# Minibinder mutations against a Sphingomonadales lysozyme

The target was a lysozyme from Sphingomonadales.

Target sequence: MFTDFKSDAPIFDAIRIVGGKFDSRDVLAIHGAIAQARALKDDKPIFDVARRLDDDADGLSQVEVDTLNAGLAAARAGAVNIAPIATGRQIGAAGLALIKEFEGLELKAYLCPAKVWTIGYGSTGPHVTPGQVITEAQADTLLQRDLDRFEDAVAKAAPGATQNQFDAMVCLAFNIGIGAFLKSSVLRLHKAGEHRAAAEAFGMWIKGGGRVLPGLQRRRAKEADLYRKLA

Starting minibinder: MKLSREELIELFADAIENGEGIEEAMEIMKSFNKEEKEFLRASFDSIKEYGNLSEEAMETLEEFISYLDELIKEQQ

Predicted structure:
């Protein structure tokens, strides 16, 4: 039985976690898919658009399906965020420090250059309101919530990773999305035991809007260095 | 001739992201019925909230919002 959505925000969150950042084309496609799901009383259009945005010919991984289903459930409940999950493996201090370095900290809500309300360590979405002020402890809590699904995806995809390898891969997935990470040469080479090549493959993820971004080059280099660290 | 949903997505996205076909996009907005205009208007809010737009793309989106708001007002 189909239950209508009381909010769209958790669906957009779920798709962003799976597929990464949106442009206008992506948003229009997602908004249309939600309308189609309502009209057909079937979630399939939402899964179809997520698959297309993930650029995955073989379909969605179980982690991605679980993420989408959590977003749909939250939307049906009228929640503003996808529900957090219990994580078995967590990012360590080195990985967390790296994310904090590149995301930066803002305790007062601000409009980023793309005019998206942002707070904490780059957290966005309907929970961020104009004039909002949070503490550093609240920013840390929000970051841990934002990381839950990325940690789960990396832990399931790379169960034998060292803490440093895990941390580096979580940092990458957090930036490029679970879908891109699961298809990456980083993960493929890691699973093949080719750890030097896996570290080098971080450097393939340096483009935004079709152009190489020096900031992404620096970020990937630091993530690769973390991946290379023993133990 | 009626454009497919996919063709409309490409047309509006190209106008917003690249500034190409803005006049055509506005003509299509004008041709929409009330329900279509309201749906598109909600879509523009979603782009504003979830999109990763350049400053130029945001300016185009705001022009589209203003124009579409006027069209919707005229239907009342």

All structures and outcomes here came from computer models, without experimental testing.

## 1. Ile16 to Gly

The binder with Ile16 to Gly was predicted to bind far more weakly than the parent sequence, meaning the best design so far. Ile16, in binder helix 1, had only grazed the target's Ser24, and the variant had no reliable docked position. So light a contact hardly explained the loss; glycine may have loosened the helix or removed internal packing.

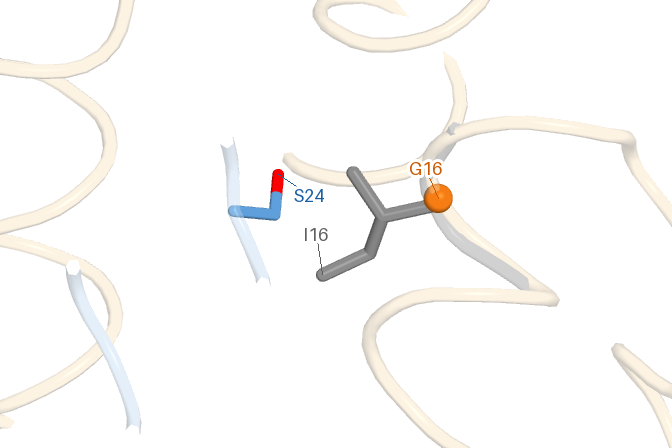
Ile16 to Gly, overlaid on the parent's pose near Ser24, with the old side chain gray, the new one orange and target residues blue. The close-ups each come from a single predicted structure, whose polar contacts are dashed; the discussion ignores those that don't recur across predictions.

## 2. Ala13 to Phe, Ser43 to Tyr, Tyr50 to Val

With Ala13 to Phe, Ser43 to Tyr and Tyr50 to Val, the predicted interaction suffered badly, and no convincing complex emerged. Ala13 had sat against the target's Ser24 and Arg25, and Ser43 against its His31. Tyr50 had covered the target's Ala9, Phe12 and Phe22. Crowding at the small positions or lost aromatic packing could each have been responsible.

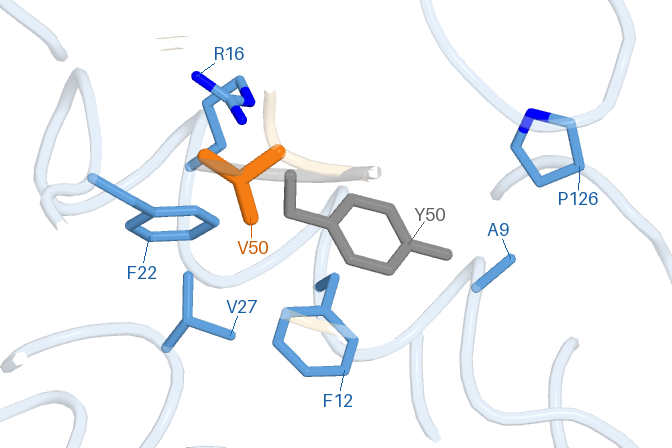
Tyr50 to Val, overlaid on the parent's pose near target Ala9, Phe12 and Phe22.

## 3. Glu17 to Lys

Introducing Glu17 to Lys lowered predicted binding. Glu17, in helix 1, had hydrogen-bonded to the side chain and backbone of the target's Ser24, despite the like charge of neighboring Asp23. Lysine removed that repulsion but could not accept hydrogen bonds, and its variant docked uncertainly. The bonds apparently mattered more than matching charges.

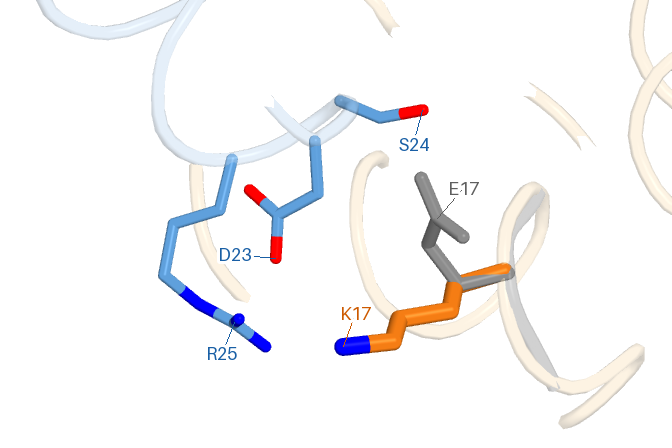
Glu17 to Lys, overlaid on the parent's pose near target Asp23, Ser24 and Arg25.

## 4. Ala13 to Glu

Assessed for target binding, the Ala13 to Glu variant was predicted to hold far less strongly than the parent. Glutamate could in principle have paired with the target's Arg25, but no dependable pose appeared. Alanine's methyl group already touched the target's Ser24 and Arg25, so there was probably no room for more.

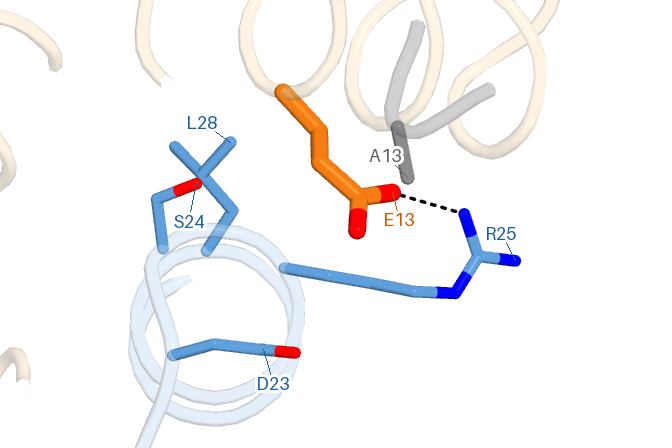
Ala13 to Glu beside target Ser24, Arg25 and Leu28.

## 5. Ala13 to Val

On a quick pass, Ala13 to Val seemed to hurt modeled binding severely. Even this modest, uncharged enlargement against the target's Ser24 and Arg25 left the binder without a clear placement. That suggested a problem of size, although valine's branching also suits helices poorly.

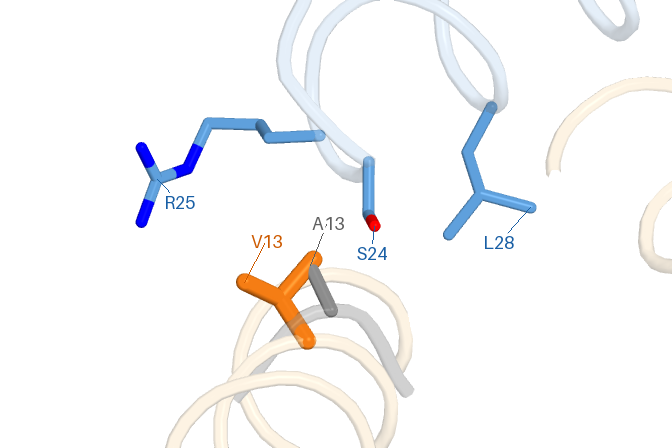
Ala13 to Val beside target Ser24, Arg25 and Leu28.

## 6. Ala13 to Asp

When Ala13 to Asp was modeled, the complex was destabilized, though less severely than with glutamate or valine. No trustworthy pose was available to explain that difference. Aspartate was still bulkier than alanine, and pressing a charge against the target's Ser24 and Arg25 probably cost both space and hydration.

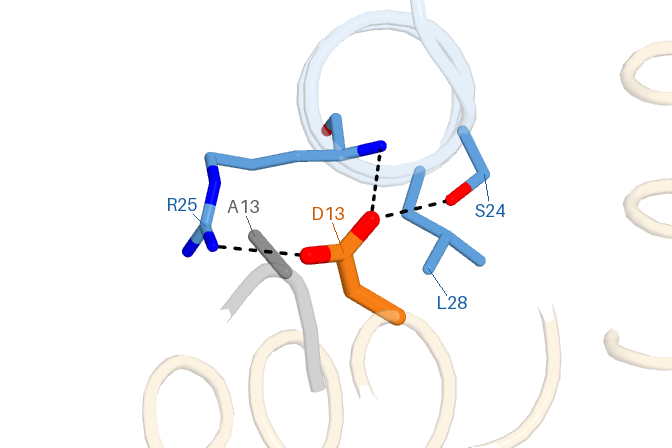
Ala13 to Asp beside target Ser24, Arg25 and Leu28.

## 7. Leu53 to Phe

The binder with Leu53 to Phe underperformed the parent in the prediction. Leu53, in the loop after helix 3, had only brushed the target's Ser24, Pro113 and Ala114, and the variant's docking was unresolved. These marginal contacts explained little, though a rigid ring may have disturbed the loop.

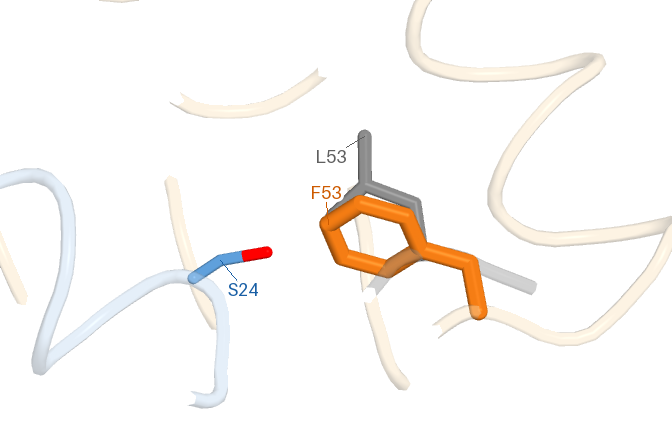
Leu53 to Phe near target Ser24.

## 8. Ala13 to Glu, Glu49 to Ile, Met58 to Ala

The computed interaction suffered with Ala13 to Glu, Glu49 to Ile and Met58 to Ala, and no credible pose formed. Glu49, in helix 3, had skimmed the target's Val116, Gly125 and Pro126, while Met58, in helix 4, had rested on its Lys115. Glu13 alone had done more damage, so the other mutations may have partly offset it, but their roles could not be separated.

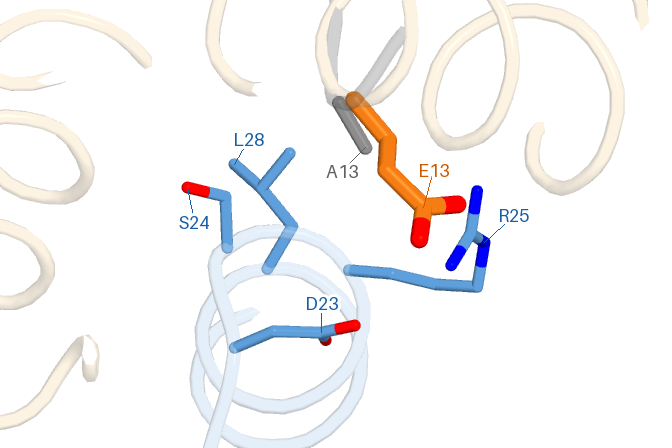
Ala13 to Glu, overlaid on the parent's pose near target Ser24, Arg25 and Leu28.

## 9. Ile47 to Val

Introducing Ile47 to Val raised predicted binding, and this variant became the parent sequence. Valine kept isoleucine's packing from helix 3 onto the target's Ser24, Val27 and Leu28. Meanwhile, the binder's Tyr50 lost its contact with target Phe22 and its backbone hydrogen bond to target Arg16. The contacts therefore did not explain the gain, though a shorter hydrophobic group may have fitted more comfortably.

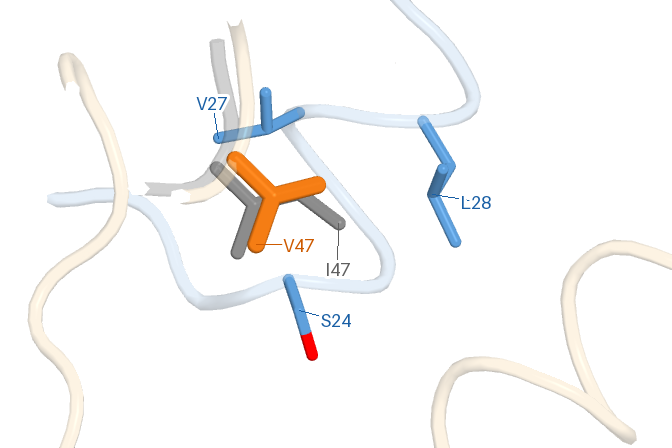
Ile47 to Val against target Ser24, Val27 and Leu28.

## 10. Val47 to Gly

The Val47 to Gly variant was computed to bind far less strongly than the new parent. Without a side chain to cover the target's Ser24, Val27 and Leu28, it found no well-defined position. This patch seemed to need a compact hydrophobic partner, and glycine may also have weakened helix 3.

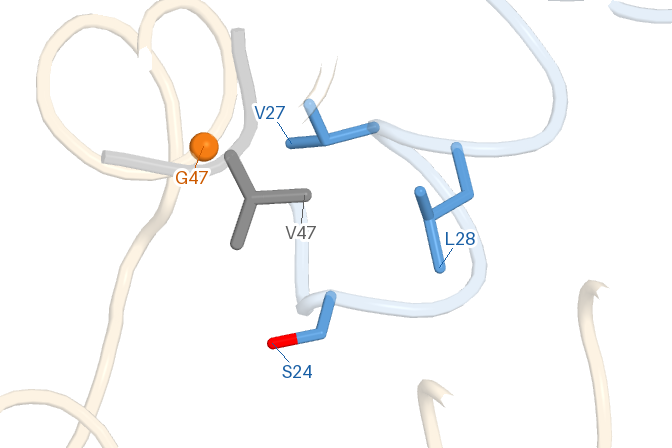
Val47 to Gly beside target Ser24, Val27 and Leu28.

## 11. Ala13 to Val, Tyr50 to Phe, Leu53 to Ala

At first look, Ala13 to Val, Tyr50 to Phe and Leu53 to Ala seemed very damaging to predicted binding. In this parent, Ala13 had touched the target's Arg25, Tyr50 had lain on its Ala9, Phe12 and Val27, and Leu53 had grazed its Ser24. The variant docked unreliably. Val13 had been very costly alone and could have accounted for this.

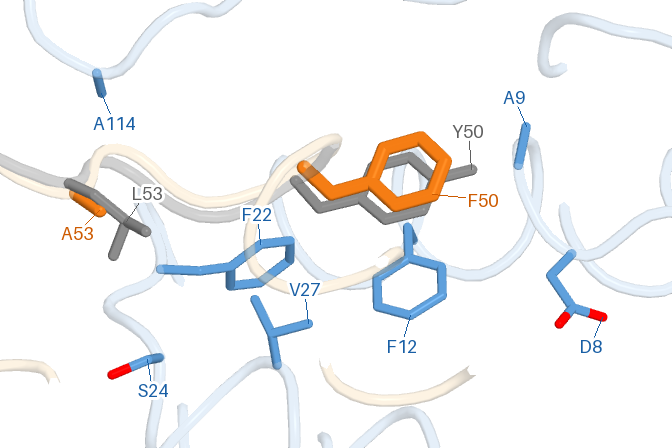
Tyr50 to Phe and Leu53 to Ala, overlaid on the parent's pose near target Ala9, Phe12, Ser24 and Val27.

## 12. Phe39 to Tyr

When Phe39 to Tyr was modeled, the complex was essentially unaffected. Phe39, in helix 3, had leaned on the target's His31 and Ala35, whereas tyrosine retained only His31. Either ring appeared adequate, and the hydroxyl gained no hydrogen bond to the target. The parent kept phenylalanine.

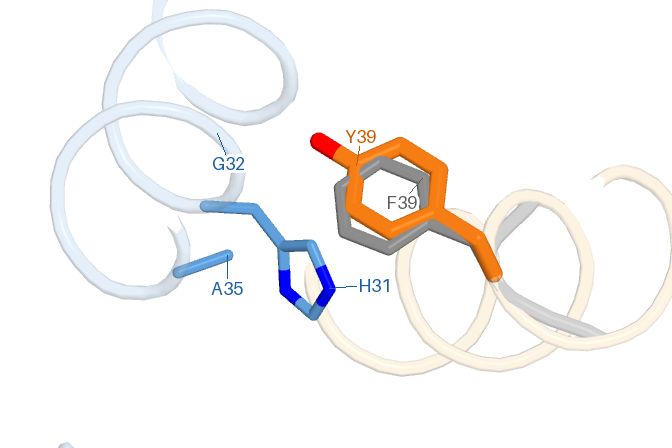
Phe39 to Tyr near target His31, Gly32 and Ala35, with the parent binder overlaid on the new pose.

## 13. Ser43 to Tyr, Tyr50 to Val, Leu53 to Arg

The binder with Ser43 to Tyr, Tyr50 to Val and Leu53 to Arg fell far short of the parent in predicted binding and lacked a convincing pose. It added bulk beside the target's His31, removed the ring covering its Ala9, Phe12 and Val27, and put a charge near its Ser24. Tyr43 and Val50 had now appeared together in both this variant and variant 2, but neither was tested alone.

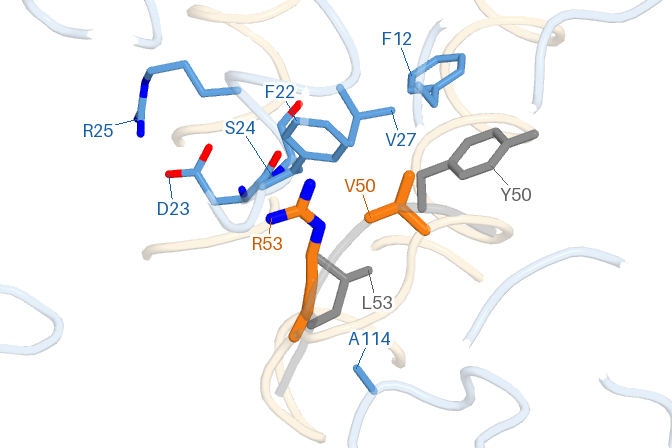
Tyr50 to Val and Leu53 to Arg, overlaid on the parent's pose near target Phe12, Ser24 and Val27.

## 14. Arg5 to Glu, Ile16 to Arg, Glu55 to Pro

The modeled interaction suffered heavily with Arg5 to Glu, Ile16 to Arg and Glu55 to Pro. Arg5, in helix 1, had packed against and hydrogen-bonded to the target's Gln36. Ile16 had brushed its Ser24, while Glu55, in helix 4, had made no lasting target contact. With no dependable pose, a lost bond, disrupted internal packing and backbone strain from proline all remained possible causes.

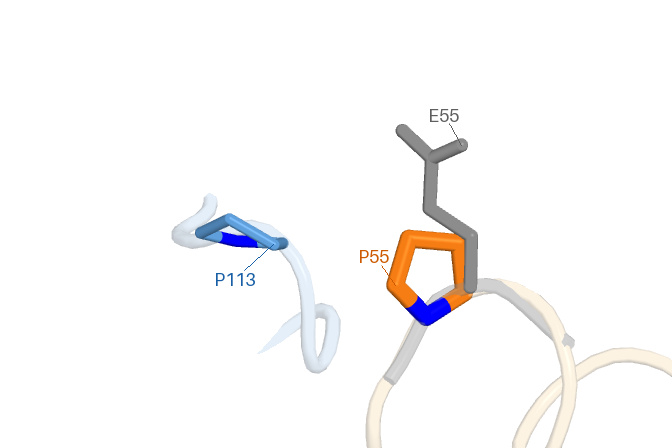
Glu55 to Pro, overlaid on the parent's pose near target Pro113.

## 15. Tyr50 to Phe

Introducing Tyr50 to Phe left predicted binding about the same. Phenylalanine preserved the packing on the target's Ala9, Phe12 and Val27 and also reached its Pro126. The ring therefore seemed to do the work, with the hydroxyl dispensable, and this mutation was unlikely to have caused the loss in variant 11. Tyrosine stayed in the parent.

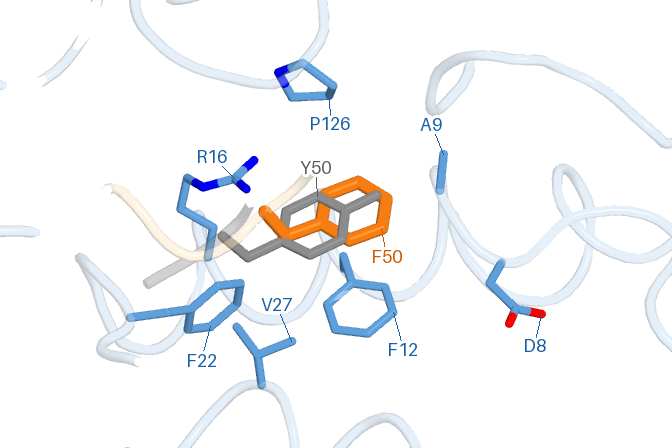
Tyr50 to Phe against target Ala9, Phe12, Val27 and Pro126.

## 16. Glu17 to Asp

The Glu17 to Asp variant was predicted to bind more strongly and became the parent sequence. Aspartate kept the packing and hydrogen bonds with the target's Ser24, still close to its Asp23. Elsewhere, the binder's Tyr50 regained its backbone hydrogen bond to target Arg16, and the binder's Asn52 also bonded to that arginine. The shorter acid may have let the binder seat better while preserving the acceptor that lysine lacked.

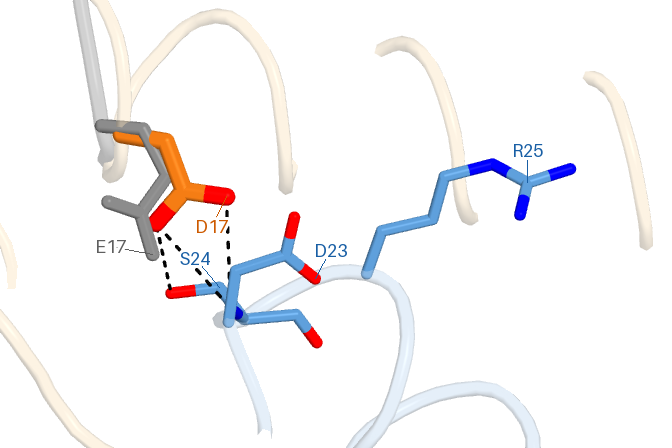
Glu17 to Asp beside target Asp23, Ser24 and Arg25.

## 17. Ala13 to Gly, Ser46 to Ala, Lys48 to Leu

A quick look at Ala13 to Gly, Ser46 to Ala and Lys48 to Leu suggested that they helped predicted binding, and all were kept. Gly13 only lightly touched the target's Ser24, Arg25 and Leu28, where alanine had pressed on Arg25. The binder's Asp17 gained packing on target Asp23 and a hydrogen bond to the backbone of target Arg25.

In helix 3, Ala46 still packed on the target's His31, while the binder's Ser43 took over the hydrogen bond Ser46 had made. Neither residue at position 48 contacted the target consistently. Extra room at position 13 was a plausible explanation, but no mutation was isolated.

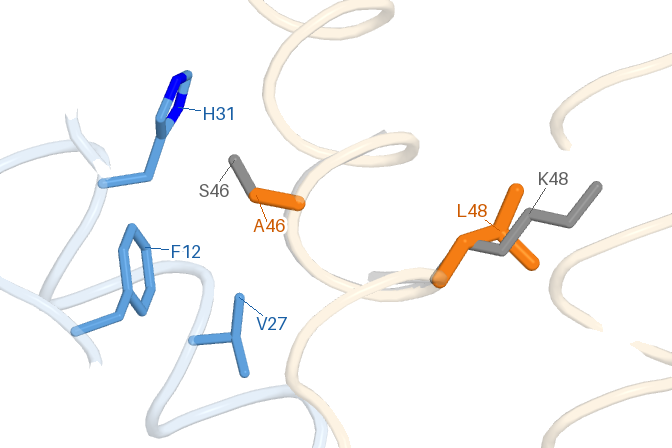
Ser46 to Ala and Lys48 to Leu, with target Phe12, Val27 and His31.

## The final design and what the target favored

The best design carried Ala13 to Gly, Glu17 to Asp, Ser46 to Ala, Ile47 to Val and Lys48 to Leu. It was predicted to bind far better than the starting minibinder, with a confidently modeled interface.

Final sequence: MKLSREELIELFGDAIDNGEGIEEAMEIMKSFNKEEKEFLRASFDAVLEYGNLSEEAMETLEEFISYLDELIKEQQ

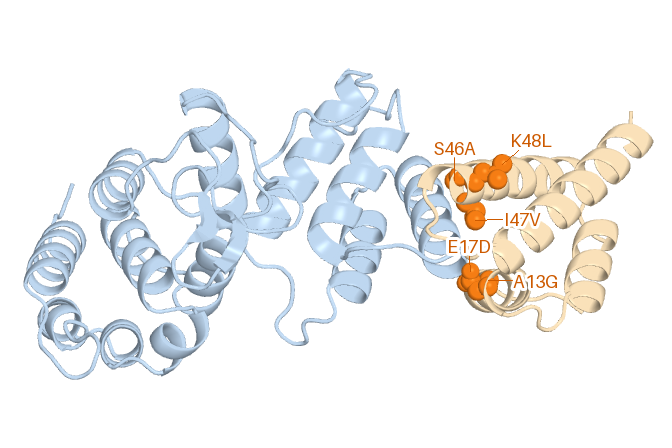
The final complex, with the target pale blue, the binder pale orange and the mutated side chains as orange spheres.

On binder helix 1, the predictions favored alanine or glycine at position 13 and a short acid at 17, hydrogen-bonding to the target's Ser24 and the backbone of its Arg25. Binder Glu10 formed a salt bridge with that arginine, and Ile9 covered target Leu28 and Ala29, though neither position was varied.

On helix 3, they favored a compact hydrophobic residue at 47, ideally valine, against the target's Val27 and Leu28. Phenylalanine or tyrosine served both at 50, over target Ala9 and Phe12, and at 39, beside target His31. The binder's small Ser43 and Ala46 also met His31, and its loop residue Asn52 hydrogen-bonded to target Arg16 and the backbone of target Phe22.

The models argued against anything larger than alanine at binder position 13, lysine at 17, glycine at 16 or 47, and phenylalanine at 53. Tyr43 and Val50 were suspect only in combination. Overall, the predictions favored a close fit with preserved hydrogen bonds over added bulk or simple charge matching.